Target, a GyrI-like domain-containing protein from Hyphomicrobiales: MQPPPTLPNPLPAPPAQQQTGAPNPNATLAGKPGDPSDVDEVALTARPVLTLPGQSSWDQGFQRLAESINLLRAEATKAGLKIAGRPLALFVETDDNGFKFEAMLPVDRAPDAAASGALANGVRAGLSPSGRSLRFVHTAPYDDIDSTYETITAYLEAKNIVVKDAFLEEYVGELKDPGDPNLEINVYVQPK

Starting minibinder: DEELERALSRLRWKIKAYYLRVFRYWSKGNYEMYYKAKRELEELKREYDRLEREYERRRRERRR

The structures and the effect of each change are computed predictions, not measurements.

## Trial 1: K16->F

K16, on the binder's first helix, hydrogen-bonds to the backbone of target D165 and rests against F167. With K16->F, the variant is level with its parent, the starting design, in silico. The ring sits among target W58, T94, Y149 and F167, so added aromatic packing probably offsets the lost hydrogen bond. The change is not kept.

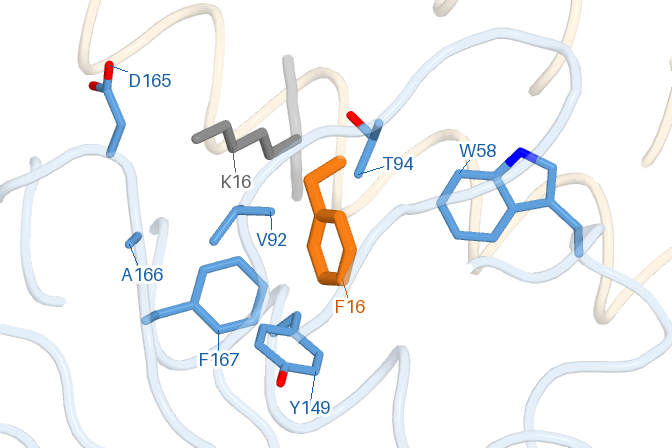
K16->F, with the old side chain in gray, the new one in orange and target residues, including W58, Y149, D165 and F167, in blue. In every panel, a dashed line is a polar contact in that particular model; the discussion ignores those that don't recur across predictions.

## Trial 2: W13->V

W13->V shrinks a first-helix side chain nestled among target Y149, I152, L156, V163, F167 and V189. Performance in silico is essentially unchanged, and the parent stays. Valine reaches only target F167, while binder R21 gains contact with target D146. The contacts do not explain why so much packing is dispensable.

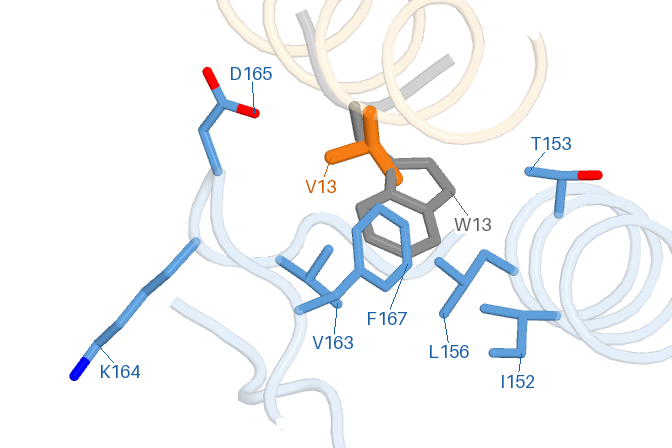
W13->V beside target I152, L156, V163 and F167.

## Trial 3: E42->S

Binder E42, on the second helix, lies near the similarly charged target D96. E42->S underperforms the parent by a wide margin in silico and is dropped. Serine has no lasting target contact, the pose shifts, and binder Y19 loses its hydrogen bond to the target D96 backbone. Despite the apparent repulsion, the glutamate may help position the binder.

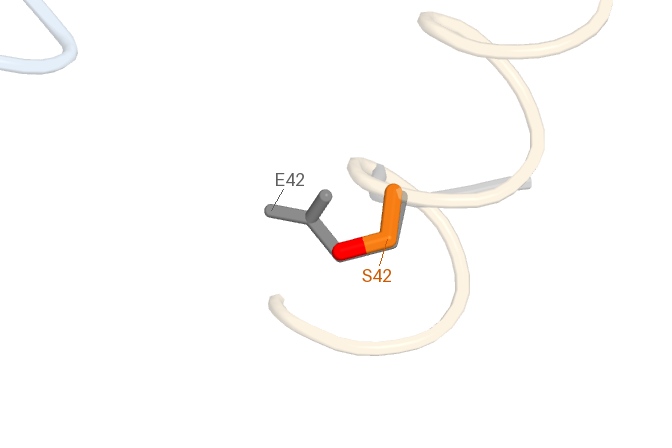
E42->S, with the old binder laid onto the new pose and no target residue near enough to draw.

## Trial 4: R12->H, K14->L, Y19->E, R21->K

In the parent's first helix, R12, K14 and R21 form salt bridges with target D165, E157 and E150, respectively. Binder Y19 lies against target W58, T94, D95 and D96, hydrogen-bonding to the last.

Together the changes underperform severely in silico, and none is kept. The variant cannot be placed reliably on the target. Removing positive charges and putting a glutamate beside aspartates probably suits this acidic surface poorly, though no single change can be blamed.

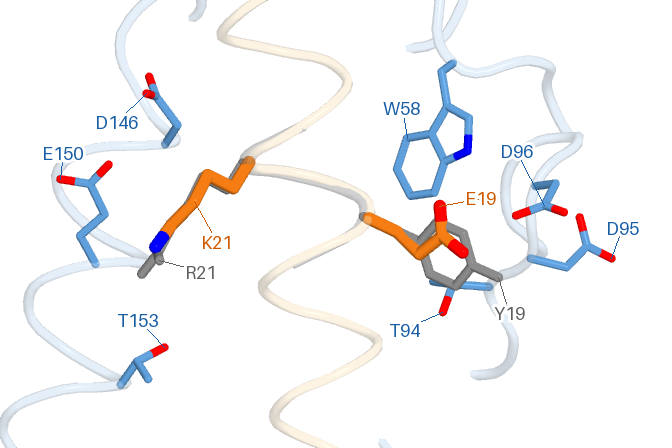
Y19->E and R21->K laid onto the parent's pose, near target W58, D95, D96, D146 and E150.

## Trial 5: K28->Q

K28->Q neutralizes a lysine, late in the first helix, that pairs with target D144. Variant and parent perform alike in silico, so K28 stays. Glutamine finds no steady partner, suggesting that this salt bridge contributes little.

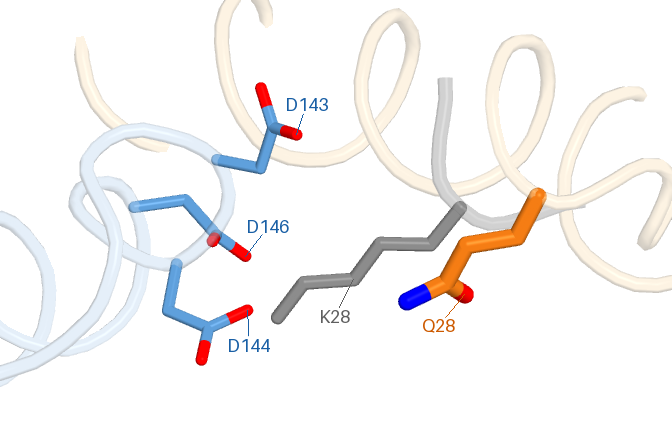
K28->Q near target D143, D144 and D146.

## Trial 6: W13->F

W13->F puts a smaller ring where the binder's tryptophan meets target Y149, I152, L156, V163, F167 and V189. The result in silico is roughly a tie, and the parent is retained. Phenylalanine keeps all of these neighbors except V163, so it appears to cover the hydrophobic patch adequately.

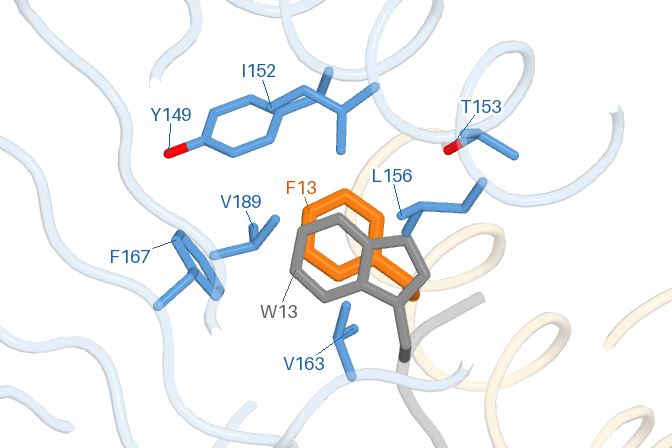
W13->F among target Y149, I152, L156, F167 and V189.

## Trial 7: R10->L

Binder R10, on the first helix, only grazes target N160 and V162. R10->L outperforms the parent in silico and is carried forward.

Leucine settles against T153 and E157 on a target helix. Binder K16 gains contact with target Y149, binder R21 pairs with target D146, and binder E42 is no longer close to target D96. A compact, helix-favoring side chain may seat the binder better than the long arginine.

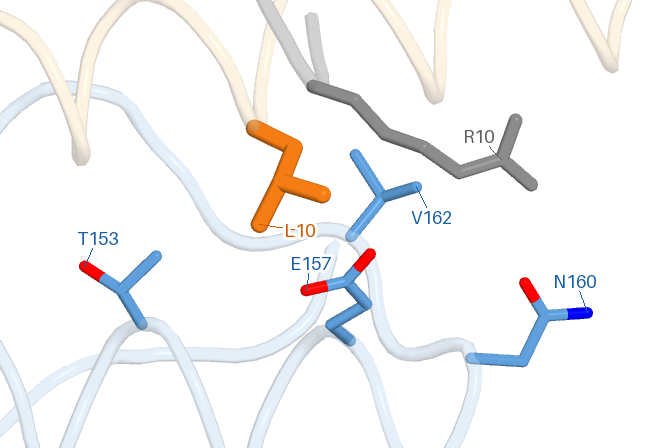
R10->L with target T153, E157, N160 and V162.

## Trial 8: Y19->R

Binder Y19 touches target W58, D95 and D96, hydrogen-bonding to both the side chain and backbone of D96. In silico, Y19->R outperforms the parent and takes its place.

Arginine lies along target W58, T94 and D95, hydrogen-bonds to the side chain and backbone of T94, and forms a salt bridge with D96. It likely suits this aromatic, acidic site because it preserves packing while adding a complementary charge. Elsewhere, binder W13 gains a hydrogen bond to target T153, and binder R21 loses its bridge to target D146.

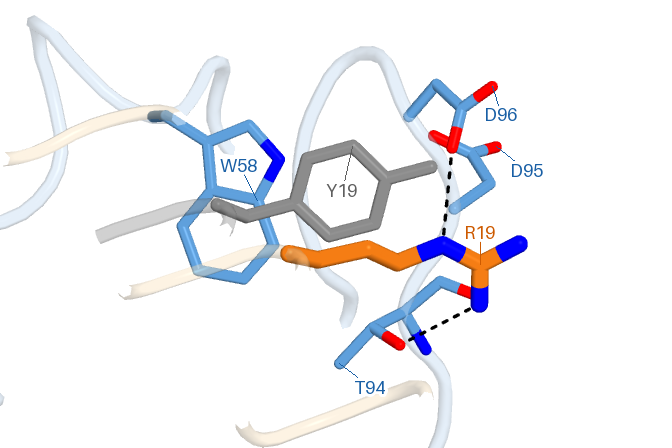
Y19->R with target W58, T94, D95 and D96.

## Trial 9: L10->V

In the current parent, L10 makes only glancing contact with target L156. L10->V underperforms in silico, so leucine remains. Valine has no persistent target contact. So little packing is lost that the contacts hardly explain the result; valine's lower helix propensity may contribute.

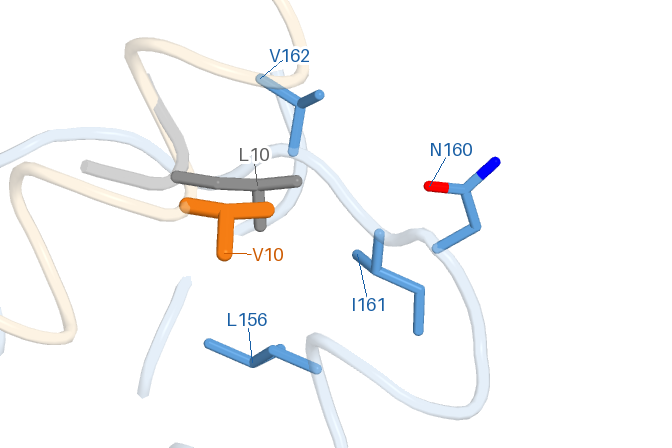
L10->V near target L156, N160, I161 and V162.

## Trial 10: R6->F, L10->P, R24->L, K28->L

Early in the first helix, binder R6 touches target V162 and hydrogen-bonds to the N160 backbone, while binder L10 brushes target L156. Farther along, binder R24 engages target Y142, D143 and D146, and binder K28 pairs with target D144.

This set greatly underperforms the parent in silico and is discarded. No dependable binding arrangement emerges. Proline may disrupt the helix, and leucines cannot form salt bridges with the acidic loop, but these effects are not separated.

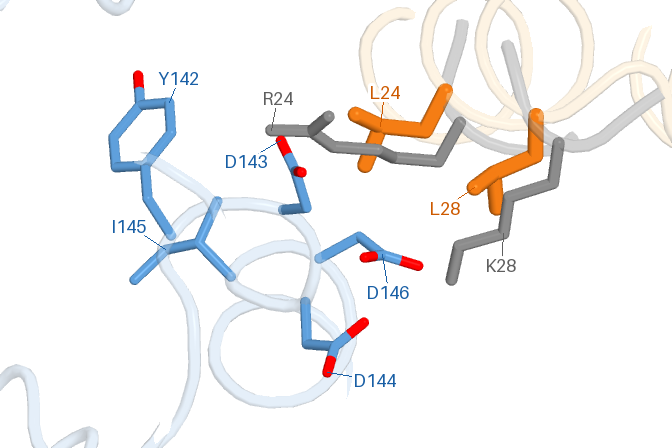
R24->L and K28->L laid onto the parent's pose, beside target Y142, D143, D144 and D146.

## Trial 11: K16->F

K16->F returns in a parent carrying L10 and R19. Here the lysine touches target T94 and F167 and holds D165 through both a backbone hydrogen bond and a salt bridge. The variant underperforms in silico and is set aside.

The ring again meets target W58, T94, Y149 and F167, but binder W13 loses its hydrogen bond to target T153, and binder L20 loses contact with target I145. With a salt bridge now at stake too, the exchange probably costs more than in trial 1.

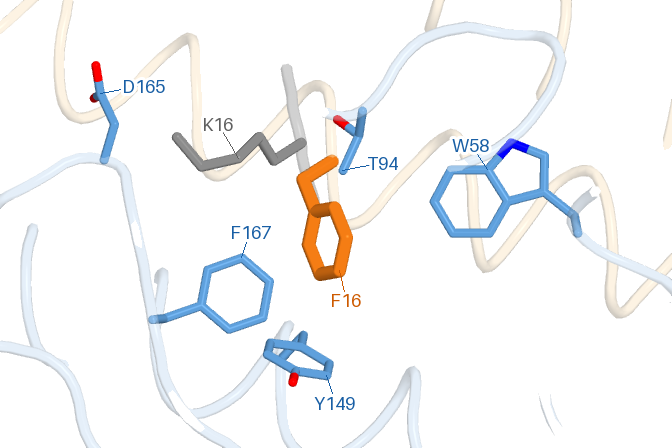
K16->F among target W58, T94, Y149, D165 and F167.

## Trial 12: W13->V

Binder W13 now contacts target Y149, I152, T153, L156, F167 and V189, with a hydrogen bond to T153. W13->V underperforms this parent heavily in silico and is not kept.

Valine retains only target I152, T153 and F167. Binder K14 also loses its salt bridge to target E157, and binder K16 its hydrogen bond to the target D165 backbone. The same change is neutral in trial 2, so this parent seems to rely more on the tryptophan.

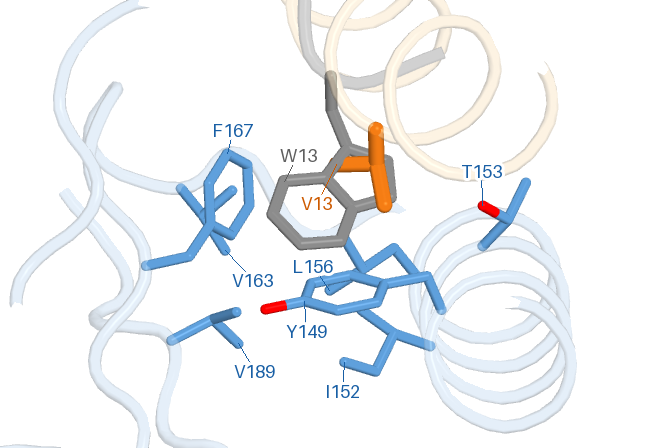
W13->V among target Y149, I152, T153, L156 and F167.

## Trial 13: F23->G

F23->G removes a first-helix ring that leans on target W58 and D59. The change underperforms in silico, leaving the parent in place. Glycine scarcely reaches either residue, and polar contacts from binder R6, W13 and K14 disappear. Lost packing and a more flexible helix are both plausible causes.

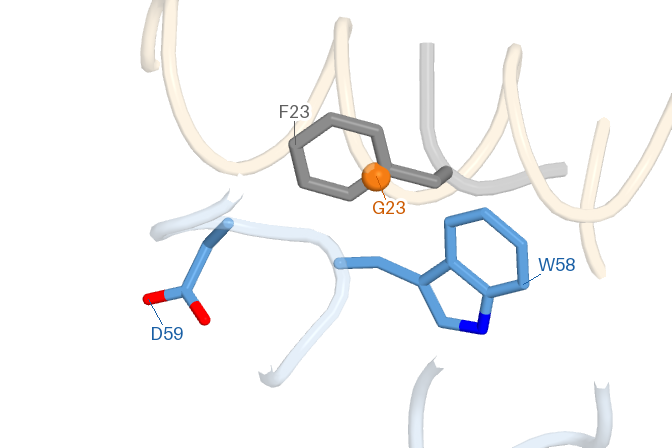
F23->G beside target W58 and D59.

## Trial 14: W13->V, K16->F, F23->G, R24->K

Binder W13 fills the patch around target I152 and L156, binder K16 holds target D165, and binder F23 covers target W58 and D59. Binder R24 hydrogen-bonds to the backbones of target Y142 and D143, forms a salt bridge with D143 and touches D146. The combination outperforms the parent in silico, and all four changes are carried forward.

Binder F16 now lies among target W58, F91, T94, Y149 and F167, with binder V13 alongside on target T153 and F167. Binder G23 makes little contact, binder K24 forms salt bridges with target D144 and D146, and binder A17 reaches target Y149.

Three of these changes underperform individually in the same parent, so their effects are not additive. One reading is that a small residue at 13 lets the ring at 16 settle deeper. However, R24->K is never tested alone, and no single change can take the credit.

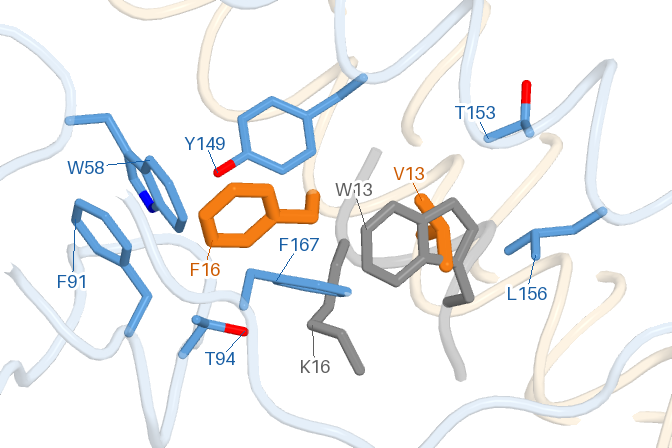
W13->V and K16->F with target W58, F91, T94, Y149, T153 and F167.

## Trial 15: V13->I

V13->I slightly enlarges the binder side chain touching target T153 and F167. It makes no appreciable difference in silico, and valine stays. Isoleucine also reaches target Y149, but binder A17 loses that contact, so packing may simply be redistributed.

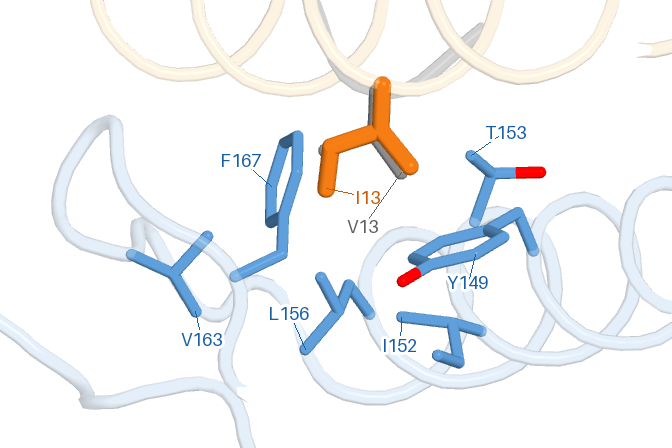
V13->I near target Y149, T153 and F167.

## Trial 16: K28->A

Binder K28 now rests against target D143 and forms a salt bridge with it. The K28->A variant roughly matches the parent in silico and is not adopted. Alanine makes no stable contact. As in trial 5, the charge pair seems expendable, perhaps because it is exposed to water at the interface's edge.

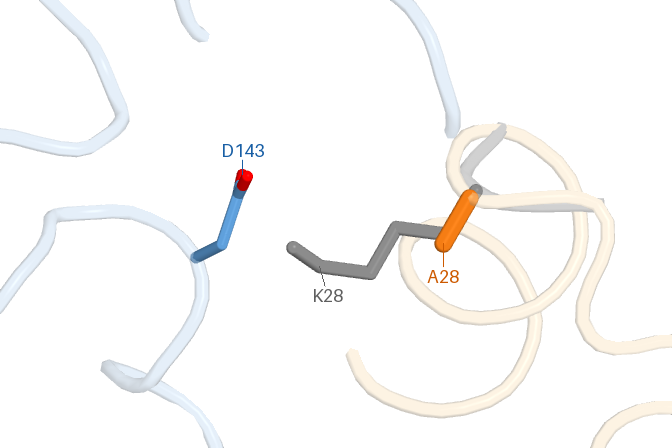
K28->A beside target D143.

## Trial 17: K14->N, F16->A, R19->K, R21->A

Binder K14 touches target T153, and binder F16 occupies the target's aromatic cluster. Binder R19 engages target W58 and T94 through D96, while binder R21 pairs with target D146 and E150. In silico the variant underperforms sharply, and the parent stands.

Binder N14 still touches target T153, but binder A16 keeps only target F167. Binder K19 hydrogen-bonds to target T94 without bridging to D96, and binder A21 cannot form salt bridges. Lost aromatic packing and lost charge pairing probably both contribute, in unknown shares.

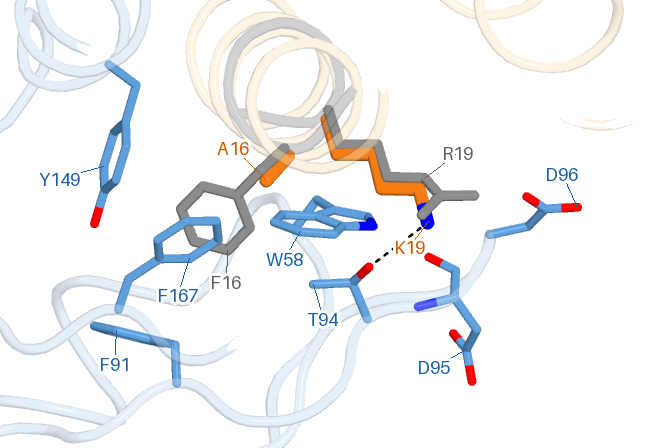
R19->K and F16->A with target W58, F91, T94, D96, Y149 and F167.

## Trial 18: L10->Q, V13->E, F16->L, S27->A

Binder L10 lies against target T153 and E157, binder V13 against target T153 and F167, and binder F16 within the aromatic cluster. Binder S27, late in the first helix, just skims target D59.

The variant underperforms the parent by a large margin in silico and is dropped. Its placement on the target is too uncertain to read contacts from. A glutamate facing a hydrophobic patch is a plausible cause, as is the missing ring at 16, but neither is isolated.

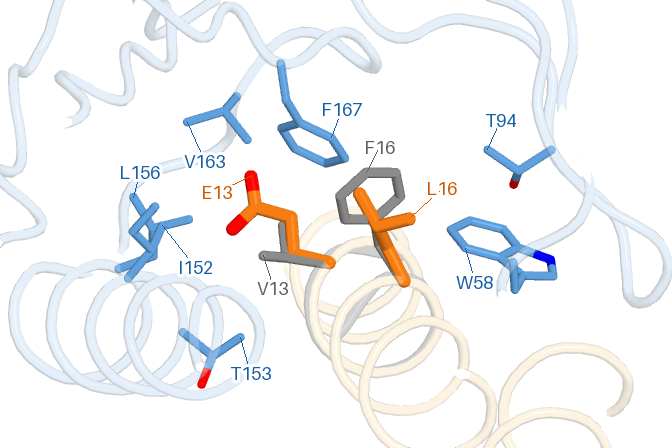
F16->L and V13->E laid onto the parent's pose, near target W58, I152, T153, L156 and F167.

## What the predictions favor

The best design comes from trial 14 and far outperforms the start in silico. It carries R10->L, W13->V, K16->F, Y19->R, F23->G and R24->K.

Final minibinder: DEELERALSLLRVKIFAYRLRVGKYWSKGNYEMYYKAKRELEELKREYDRLEREYERRRRERRR

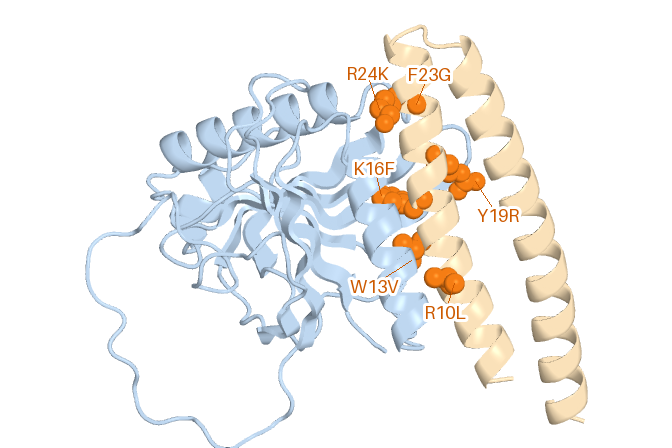
The whole final complex, with the target in pale blue, the binder in pale orange and side chains that differ from the start as orange spheres.

The predictions favor a helix with a hydrophobic center flanked by positive charges. In the best design, binder F16 sits among target W58, F91, Y149 and F167, supported by binder V13, A17 and L20. Binder positions 13 and 16 appear best chosen together: the lysine at 16 works with an aromatic at 13, while the best design pairs phenylalanine at 16 with valine and accepts isoleucine too.

The clearest single preferences in the binder are leucine at 10, near target T153 and E157, and arginine at 19, facing target T94 and D96. Basic side chains at binder 21 and 24 complement target D144, D146 and E150, although their individual value is untested. The charge at binder 28 is optional.

The predictions disfavor valine at binder 10, serine in place of binder E42, and glycine at binder 23 as a lone change. Less directly, the combined changes argue against proline in the binding helix, acidic residues at 13 or 19, shrinking F16, and stripping several salt bridges at once. A change's predicted effect can depend on its parent, so one that underperforms alone may still belong in a better combination.